The target here is an antitoxin Xre/MbcA/ParS-like toxin-binding domain-containing protein from Asticcacaulis sp. AC466, and the binder is a 65-residue minibinder built from helices. Every structure and every outcome below was computed, not measured: the rankings come from predicted interfaces, and whether any of these designs really binds is unknown.

Target sequence: MEDLLWPIASHDNLSDEDRAWLNRLPVGQEIVWRDQVLSAPLSKELRALNLCDVEAVNDLPLKDRVKLIRSGMSATDLIALVKRLSPTDVDLTLLHALDLCPSDVVQKAREGKMLDARETEQALGLARLIGTIARQLKVVNPLPNFDAWKWTRTWLVTWHPALDVAPKDYLHNQTGQAVLEGLLTEAFIVP

Starting design: MNVFAYLYFLFIEFLDENKIENKSEISKRFWELIDKASKKMSPEEILEKFKKAFKNKKFLKLLKQ

Modelled complex:
Amino acid sequence: MEDLLWPIASHDNLSDEDRAWLNRLPVGQEIVWRDQVLSAPLSKELRALNLCDVEAVNDLPLKDRVKLIRSGMSATDLIALVKRLSPTDVDLTLLHALDLCPSDVVQKAREGKMLDARETEQALGLARLIGTIARQLKVVNPLPNFDAWKWTRTWLVTWHPALDVAPKDYLHNQTGQAVLEGLLTEAFIVP
Amino acid sequence: MNVFAYLYFLFIEFLDENKIENKSEISKRFWELIDKASKKMSPEEILEKFKKAFKNKKFLKLLKQ
């Protein structure tokens, strides 16, 4: 049997009601939700940031990243990111790898609430990692069929000797994500 | 450019293209082979050898041993 995508903890699995709500959520229409949900005092550029535009997240100046973390991003934006990265993960178990609770995130989305600072930082960090993969691999290996999202999905669950675990086991905090960023950056930097 | 980093990228694609179930076990075997090859081959020779191997169905059987 193939490795479970995100087998961290079963206690925080989504209820049937939460899963039903997720299935009713419009797919591919995240921008519509942002204008209706966000009332934060962010700049127009930061309010328009699409978390799934991972290269834009990767390009984000550090001071703007701080502003987003302090203000929070919508819980719906994180759900969209996770569903895009792991579309067969109906229980959003990838959130466990980020040290986040799926039911809490879904509840916030249902209530139109923002993620807190830690949740936002974890979401931005994941998007940034995908953006690093997308950017660096275009330069090194410009294959016409390259899919950074699919590659990242496989990479996250595949044991690496430098880590002695799969990369997903480093996603739970910012230090771990920095290790992963370093691993990816070393791979693609010309000496 | 880091040849082993590029080879790692190709290896992840290989896992995905072949829908490998035991990715971590296969990865451990792959890195064992890389370690052995690095003792007698240059990084460029290793890259070319493994690019050919990824296209060979017998290579997957070797990795599963």
């Amino acid at each position: 049997m193939e490795d479970l995508l995100w087998p961290i903890a079963s206690h925080d699995n989504l209820s049937d009601e939460d899963r039903a709500w997720l299935n009713r959520l419009p797919v591919g229409q995240e921008i519509v939700w942002r204008d209706q949900v966000l009332s934060a005092p962010l700049s127009k550029e930061l309010r328009a940031l699409n978390l799934c535009d991972v290269e834009a997240v990767n390009d984000l100046p550090l001071k703007d990243r701080v502003k987003l973390i302090r203000s929070g991003m919508s819980a719906t934006d994180l759900i969209a990111l996770v569903k895009r990265l792991s579309p067969t993960d109906v229980d959003l178990t990838l959130l466990h790898a980020l040290d986040l609770c799926p039911s809490d995130v879904v509840q916030k989305a249902r209530e139109g609430k923002m993620l807190d600072a830690r949740e936002t930082e974890q979401a931005l960090g994941l998007a940034r990692l995908i953006g690093t993969i997308a950017r660096q691999l275009k330069v090194v290996n410009p294959l016409p069929n390259f899919d950074a999202w699919k590659w990242t999905r496989t990479w996250l669950v595949t044991w690496h000797p430098a880590l002695d675990v799969a990369p997903k086991d480093y996603l739970h905090n910012q230090t771990g994500q920095a290790v992963l960023e370093g691993l990816l950056t070393e791979a693609f930097i010309v000496p | 450019m880091n040849v082993f980093a590029y080879l790692y990228f190709l290896f992840i694609e290989f896992l995905d293209e072949n829908k490998i179930e035991n990715k971590s076990e296969i990865s451990k075997r792959f890195w064992e082979l890389i370690d052995k090859a690095s003792k007698k081959m240059s990084p460029e020779e290793i890259l070319e050898k493994f690019k050919k191997a990824f296209k060979n169905k017998k290579f997957l059987k070797l990795l599963k041993q």

In the starting model, the binder laid its first two helices against the target. Helix 1 ran along a greasy surface: the binder's F9 packed on the target's L137 and W151, I12 reached W151, T154, W155 and T158, and M1 and Y6 met V140. Y8 packed on W155 and H160 and hydrogen-bonded to W155. At the polar edge, D16 formed a salt bridge with K150 and a hydrogen bond to T154. Helix 2 sat over a target loop, where the side chains of S24 and S27 hydrogen-bonded to the backbone of W159, while K28 and W31 packed on the W159 ring. This design was the first reference. Each step below altered the current reference, and a variant's substitutions were carried forward only if it replaced that reference.

The first step combined E13A, L15I and K23Y, all on the target-facing side of helices 1 and 2. The variant ranked far worse, so the reference stayed. Position 13 had only grazed L143, F146 and W151, and alanine kept just F146. Position 15 moved from T158 to T154, while tyrosine at 23 kept V157 and T158 but lost T154. These are modest shifts, too small to explain so large a predicted drop, and the three substitutions cannot be separated.

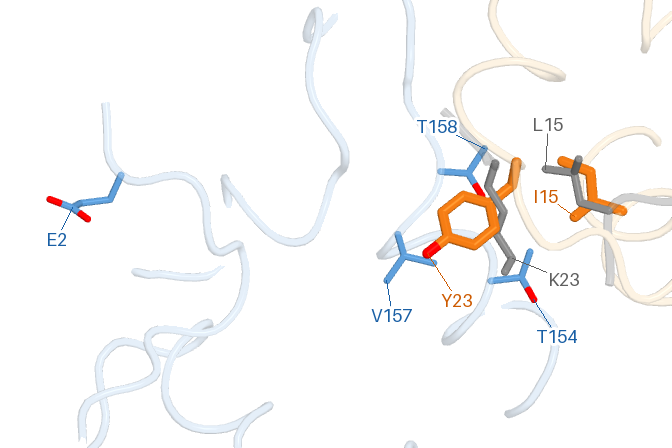
K23Y and L15I beside the target's T154, V157 and T158, with the old side chains gray, the new ones orange and the target's residues blue. Here and below, any dashes link polar atoms that lie close in one sampled model; the text counts only contacts that most of the models share.

The second step made a single substitution in helix 2, S27G. Predicted binding was far weaker, and the reference was kept. The serine side chain had hydrogen-bonded to the backbone of the target's W159; glycine has no side chain to do so, and was left only grazing that residue. The lost hydrogen bond is the likeliest reason.

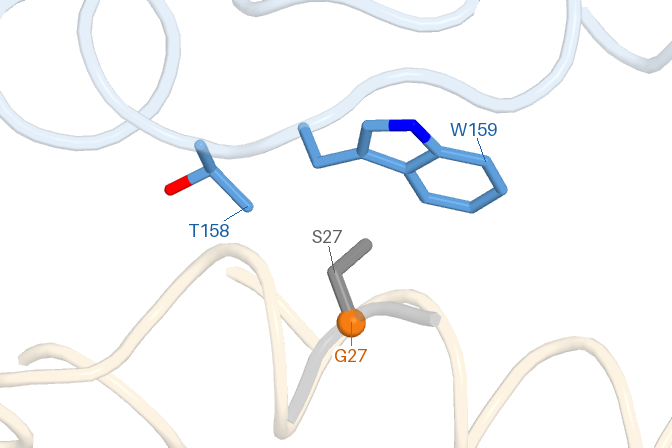
S27G next to the target's T158 and W159.

Next came M1F, E13I, K23R and S24G together. This variant ranked worse and was not adopted. Phenylalanine at position 1 traded V140 for P191, I13 packed on F146 and W151, and R23 kept only V157 of the lysine's three contacts. At position 24, glycine gave up both the hydrogen bond to the W159 backbone and the packing on its ring, with nothing in their place. That loss probably contributed, though the step does not isolate it.

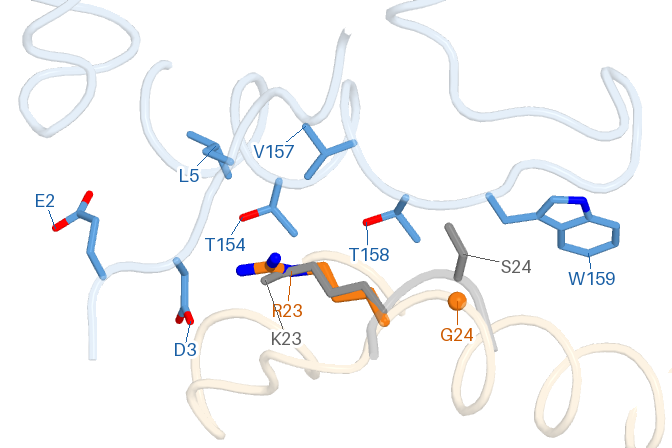
K23R and S24G near the target's T154, V157, T158 and W159.

The fourth step joined A5V, I12Q, E13L and E21K. Again the result was worse than the reference, which remained in place. There were gains: V5 reached L184 and F188, and L13 packed on L137 and W151. But Q12 held only W151, where isoleucine had also covered T154, W155 and T158, and K21 lost the loop's contact with the target's M1 and E2. A polar side chain probably suits the greasy patch under position 12 poorly, although four substitutions share the result.

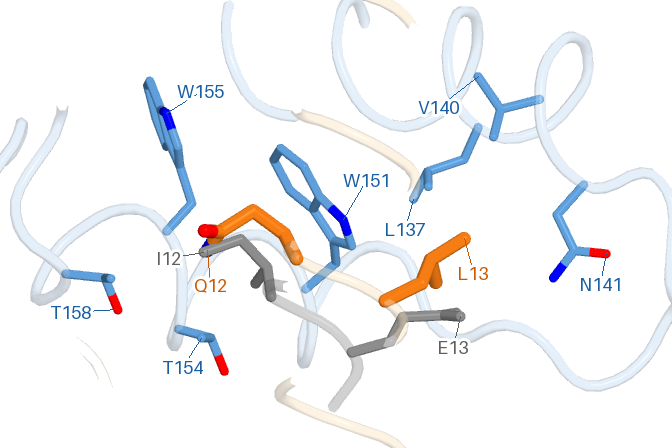
I12Q and E13L against the target's L137, W151, T154, W155 and T158.

N22W, in the loop between helices 1 and 2, was tried alone. The variant ranked worse, and the reference did not change. The asparagine had only brushed the target's M1, and the tryptophan made no steady contact at all. So little was touched before or after that the contacts do not explain the drop.

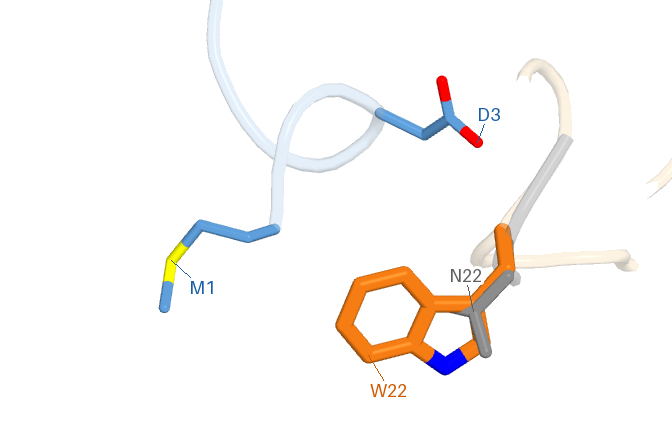
N22W in the binder's loop, near the target's M1 and D3.

Another single substitution followed, A5D, near the start of helix 1. Predicted binding was about the same, so the reference was retained. Aspartate still packed on the target's A187, but it placed a negative charge close to the negative E186. Like charges repel, yet any penalty was too small to show in the ranking.

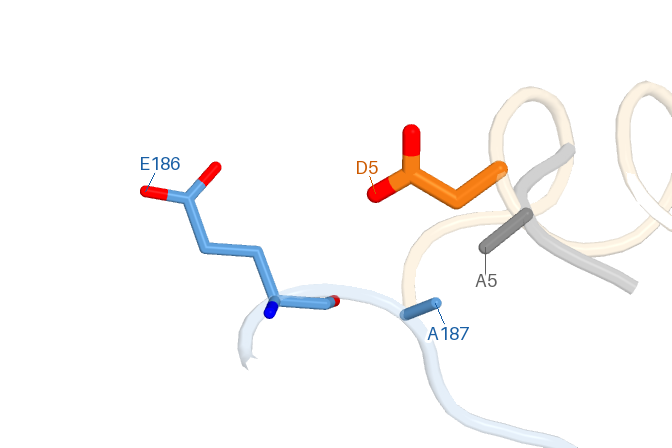
A5D facing the target's E186 and A187.

The seventh step combined E13N, E21D and S27D. It ranked far worse, and the reference stood. The model could not place this variant reliably on the target, so there are no new contacts to interpret. Position 27 had already proved sensitive when changed alone, but here its share cannot be told from the others.

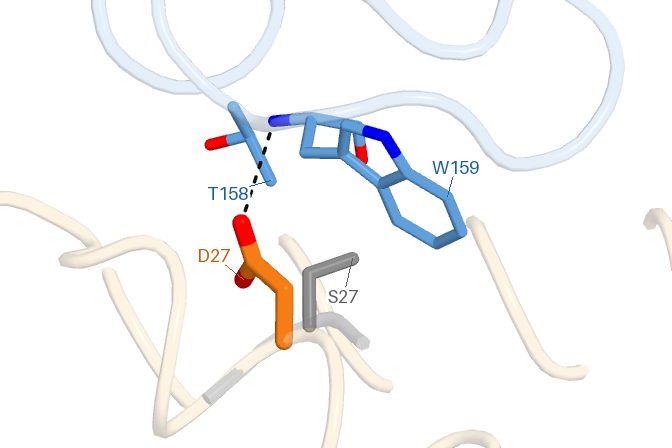
S27D beside the target's T158 and W159.

D16N, a lone substitution on helix 1, came next. It ranked better and became the new reference. Asparagine is close to aspartate in size but carries no charge, so the salt bridge with the target's K150 disappeared, while packing on K150 and T154 and the hydrogen bond to T154 all survived. The inference is that the charge was not needed here.

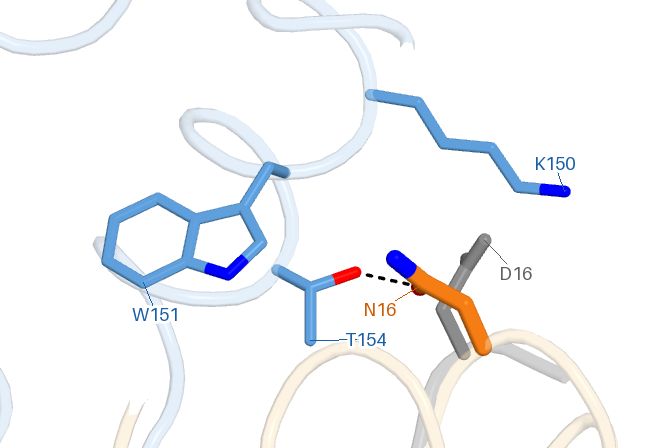
D16N among the target's K150, W151 and T154.

With N16 in place, S24Y was tested by itself. The outcome was level with the reference, which was kept. In this reference, S24 hydrogen-bonded to the backbone of both V157 and W159. Tyrosine lost those bonds but still packed on W159 and extended to V165 and A166. The new packing by a large aromatic ring may have offset the missing hydrogen bonds.

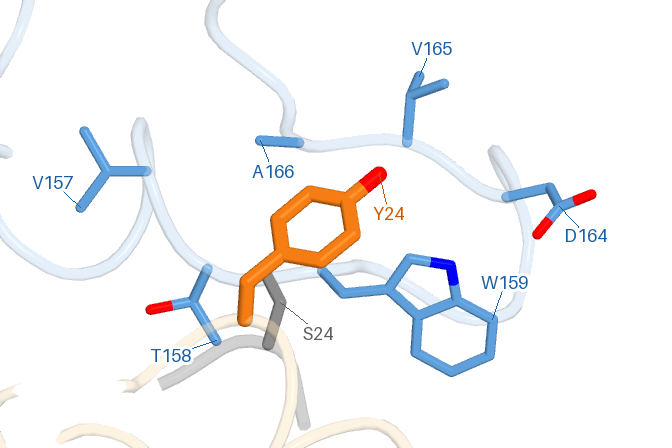
S24Y with the target's V157, W159, V165 and A166.

The tenth step brought together Y8F, K23R and S24Q. Predicted binding was far weaker, and nothing was carried forward. F8 still packed on W155 and H160 but, lacking the hydroxyl, lost the hydrogen bond to W155. R23 packed only on V157. Q24 kept its packing on W159 but not the bonds to the target backbone, and unlike Y24 it found no new surface. Lost polar contacts are a plausible cause, with no way to apportion them.

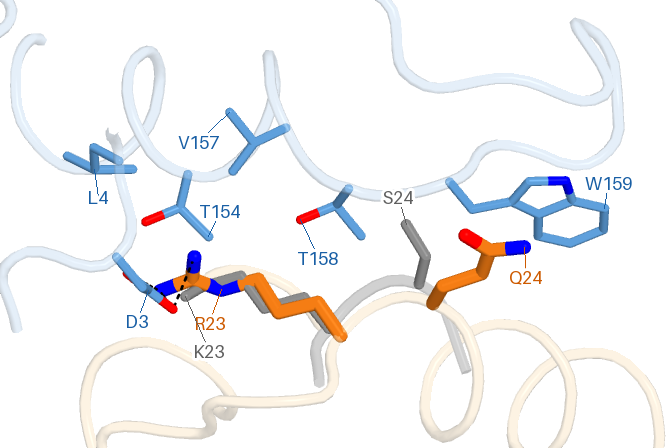
K23R and S24Q near the target's T154, V157, T158 and W159.

Y8F then reappeared alongside N16D, A37D and K58D. This time the variant ranked about the same, and the reference held. F8 packed on H160 alone, having lost W155 altogether. D16 kept its packing and its hydrogen bond to T154, while positions 37 and 58 had no steady target contact before or after. Small gains, F9 on F188 and S27 on W159, may have balanced the loss at position 8.

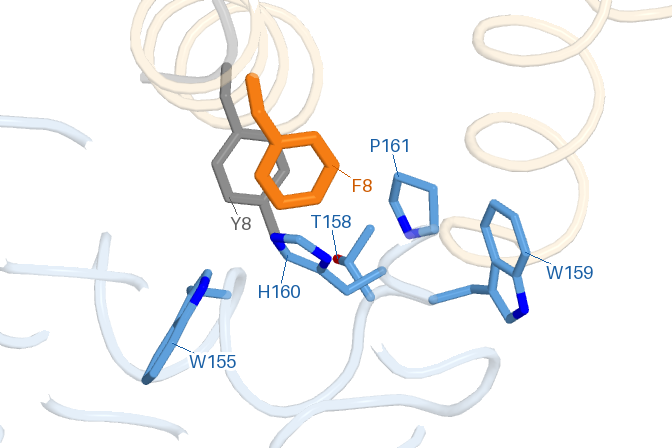
Y8F with the target's W155, W159 and H160.

The next combination was Y8Q, E13I and D35A. It ranked far better and became the reference. Q8 packed on W155 and H160 as the tyrosine had, though without a hydrogen bond in this model. At position 13, isoleucine packed on F146 where glutamate had packed on W151; a greasy side chain is a natural match for that ring. Position 35 touched nothing steadily either way. The gain belongs to the set, since E13I had also appeared in a losing combination.

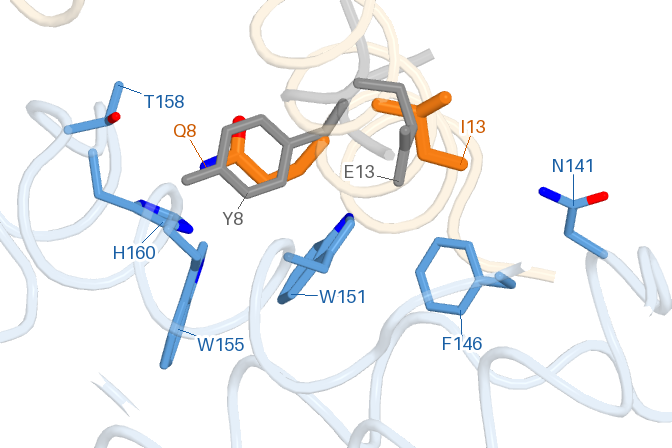
Y8Q and E13I among the target's F146, W151, W155 and H160.

Four substitutions followed on that background: F4Y, A5I, F11L and K23V. Predicted binding was stronger, and all four were carried forward. Y4 packed on F188 and V190, where phenylalanine had made no steady contact. I5 covered L184, T185, E186 and F188, far more than alanine had. V23 packed on V157 and T158, giving up T154, and L11 lost only a glancing touch on T158. Q8 now hydrogen-bonded to W155 and H160. Added greasy contact near the target's C-terminal end probably helped.

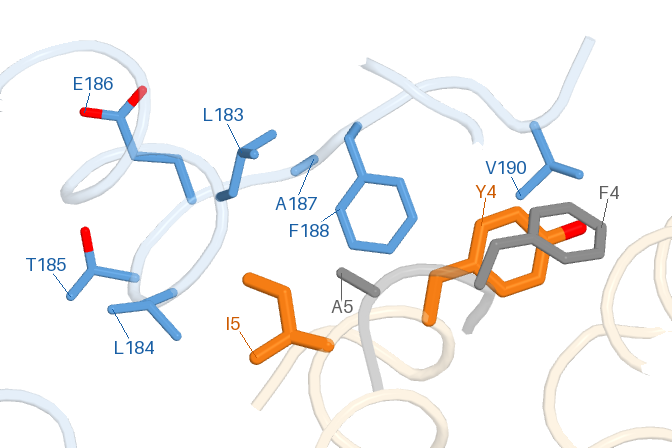
A5I and F4Y against the target's L184, T185, E186, F188 and V190.

M1F, S24H and W31Y were introduced together. The variant ranked worse, leaving the reference unchanged. F1 lost M1's packing on Q136, V139 and V140. H24 kept W159 but lost the hydrogen bonds to the target backbone, and Y31 held W159, P161 and V190 but let go of F188. Each change gave something up, and the smaller ring at 31 may simply cover less.

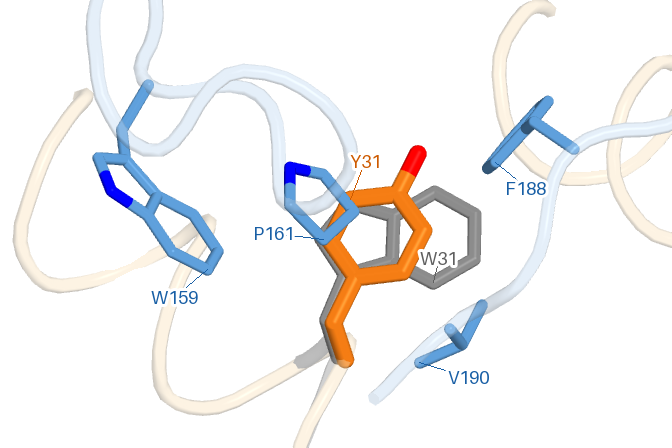
W31Y beside the target's W159, P161, F188 and V190.

The fifteenth step comprised I5T, Q8R, F9E and V23I. It ranked far worse, and the reference was untouched. No dependable placement came out of the model. In the reference, F9 was surrounded by I133, L137, V140, W151 and L184, so a negative charge there would be expected to fit badly, although the other three substitutions could also have contributed.

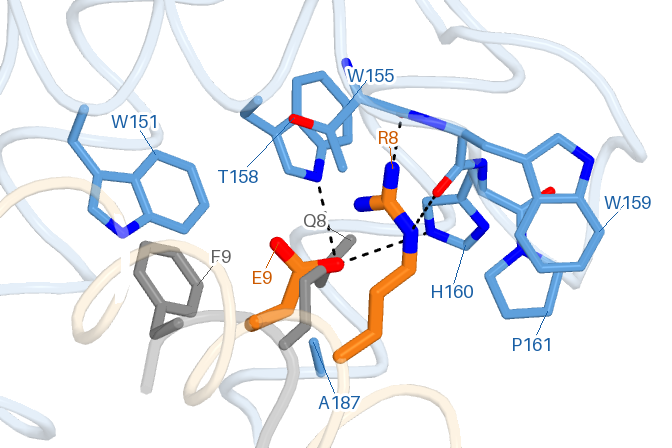
Q8R and F9E near the target's W151, W155, H160 and A187.

N16E was a single substitution on helix 1. Its ranking was about the same, and N16 stayed in the reference. The longer, charged glutamate kept the packing on K150 and T154 and the hydrogen bond to T154, and added contact with F146. Preserving the original contacts probably explains why so little changed.

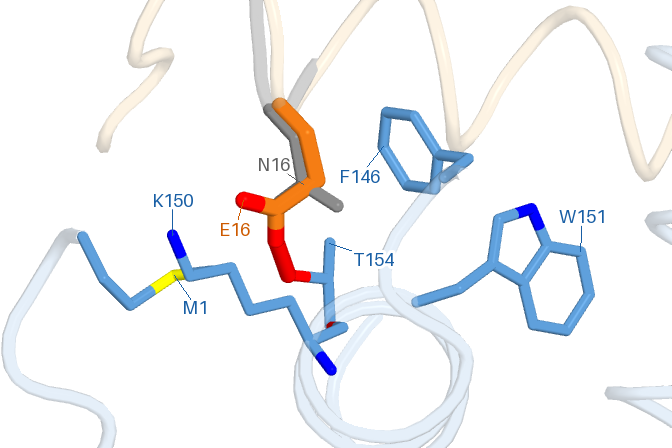
N16E with the target's F146, K150 and T154.

Then came M1P, I5A, K19P and E21R. This variant ranked worse and was set aside. The binder shifted on the target. A5 kept only A187, P1 merely grazed V190, and Y4 lost F188 and V190. R21 gained the target's M1, while position 19 made no steady contact before or after. Shrinking isoleucine to alanine removes greasy surface, which is one likely contributor among four.

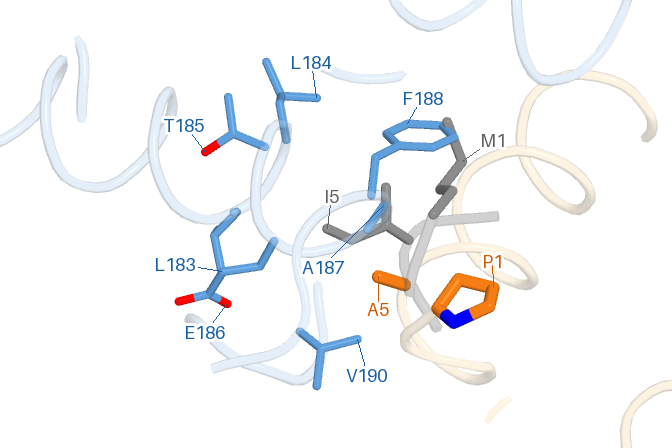
I5A and M1P around the target's L184, T185, F188 and V190.

The best design overall was therefore the one that gained F4Y, A5I, F11L and K23V on top of D16N, Y8Q, E13I and D35A. It was predicted to bind far more strongly than the starting design.

Final design: MNVYIYLQFLLIIFLNENKIENVSEISKRFWELIAKASKKMSPEEILEKFKKAFKNKKFLKLLKQ

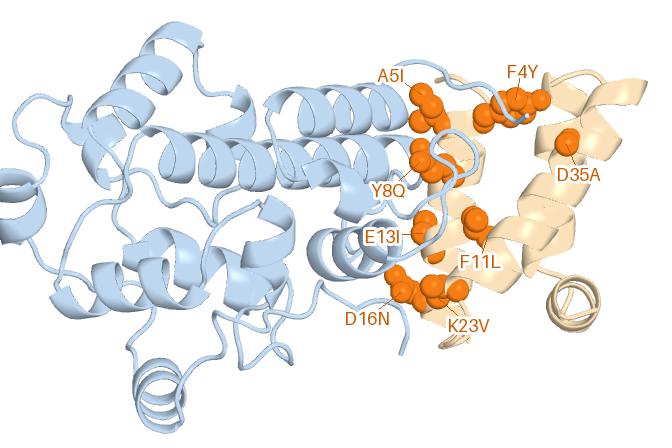
The whole final complex, with the target pale blue, the binder pale orange and the side chains that differ from the start shown as orange spheres.

Taken together, the predictions favor a binder whose helix 1 offers this target a continuous greasy face. F9 is its center, set among I133, L137, V140, W151 and L184, with I12 beside it on W151 and W155; polar or charged replacements at both positions appeared only in losing combinations. Near the target's C-terminal end, isoleucine at 5 and tyrosine at 4 look favorable. Size at 5 is not the whole story, since valine fell within a losing set and aspartate alone was neutral on the original background. Methionine suits position 1 better than the phenylalanine or proline tried, though always in company.

Polar side chains matter where they meet the target's backbone or its edge. Serine at 27 has the clearest support, because glycine alone cost a great deal. Serine at 24 is a sound choice: tyrosine matched it, while glycine, glutamine and histidine all sat in losing sets. At 16, a side chain that keeps the hydrogen bond to T154 is what counts; asparagine beat aspartate directly, and glutamate roughly equaled asparagine. Glutamine at 8 can serve both W155 and H160, and tryptophan at 31 covers W159, P161 and F188.

Positions 13 and 23 call for more caution. Isoleucine at 13 and valine at 23 belong to the best design, but neither was tested alone, and isoleucine at 13 also appeared in a losing set. What the predictions advise against is removing the serine at 27, putting charge into the greasy center, and adding a bulky tryptophan at loop position 22, where it finds nothing steady to hold.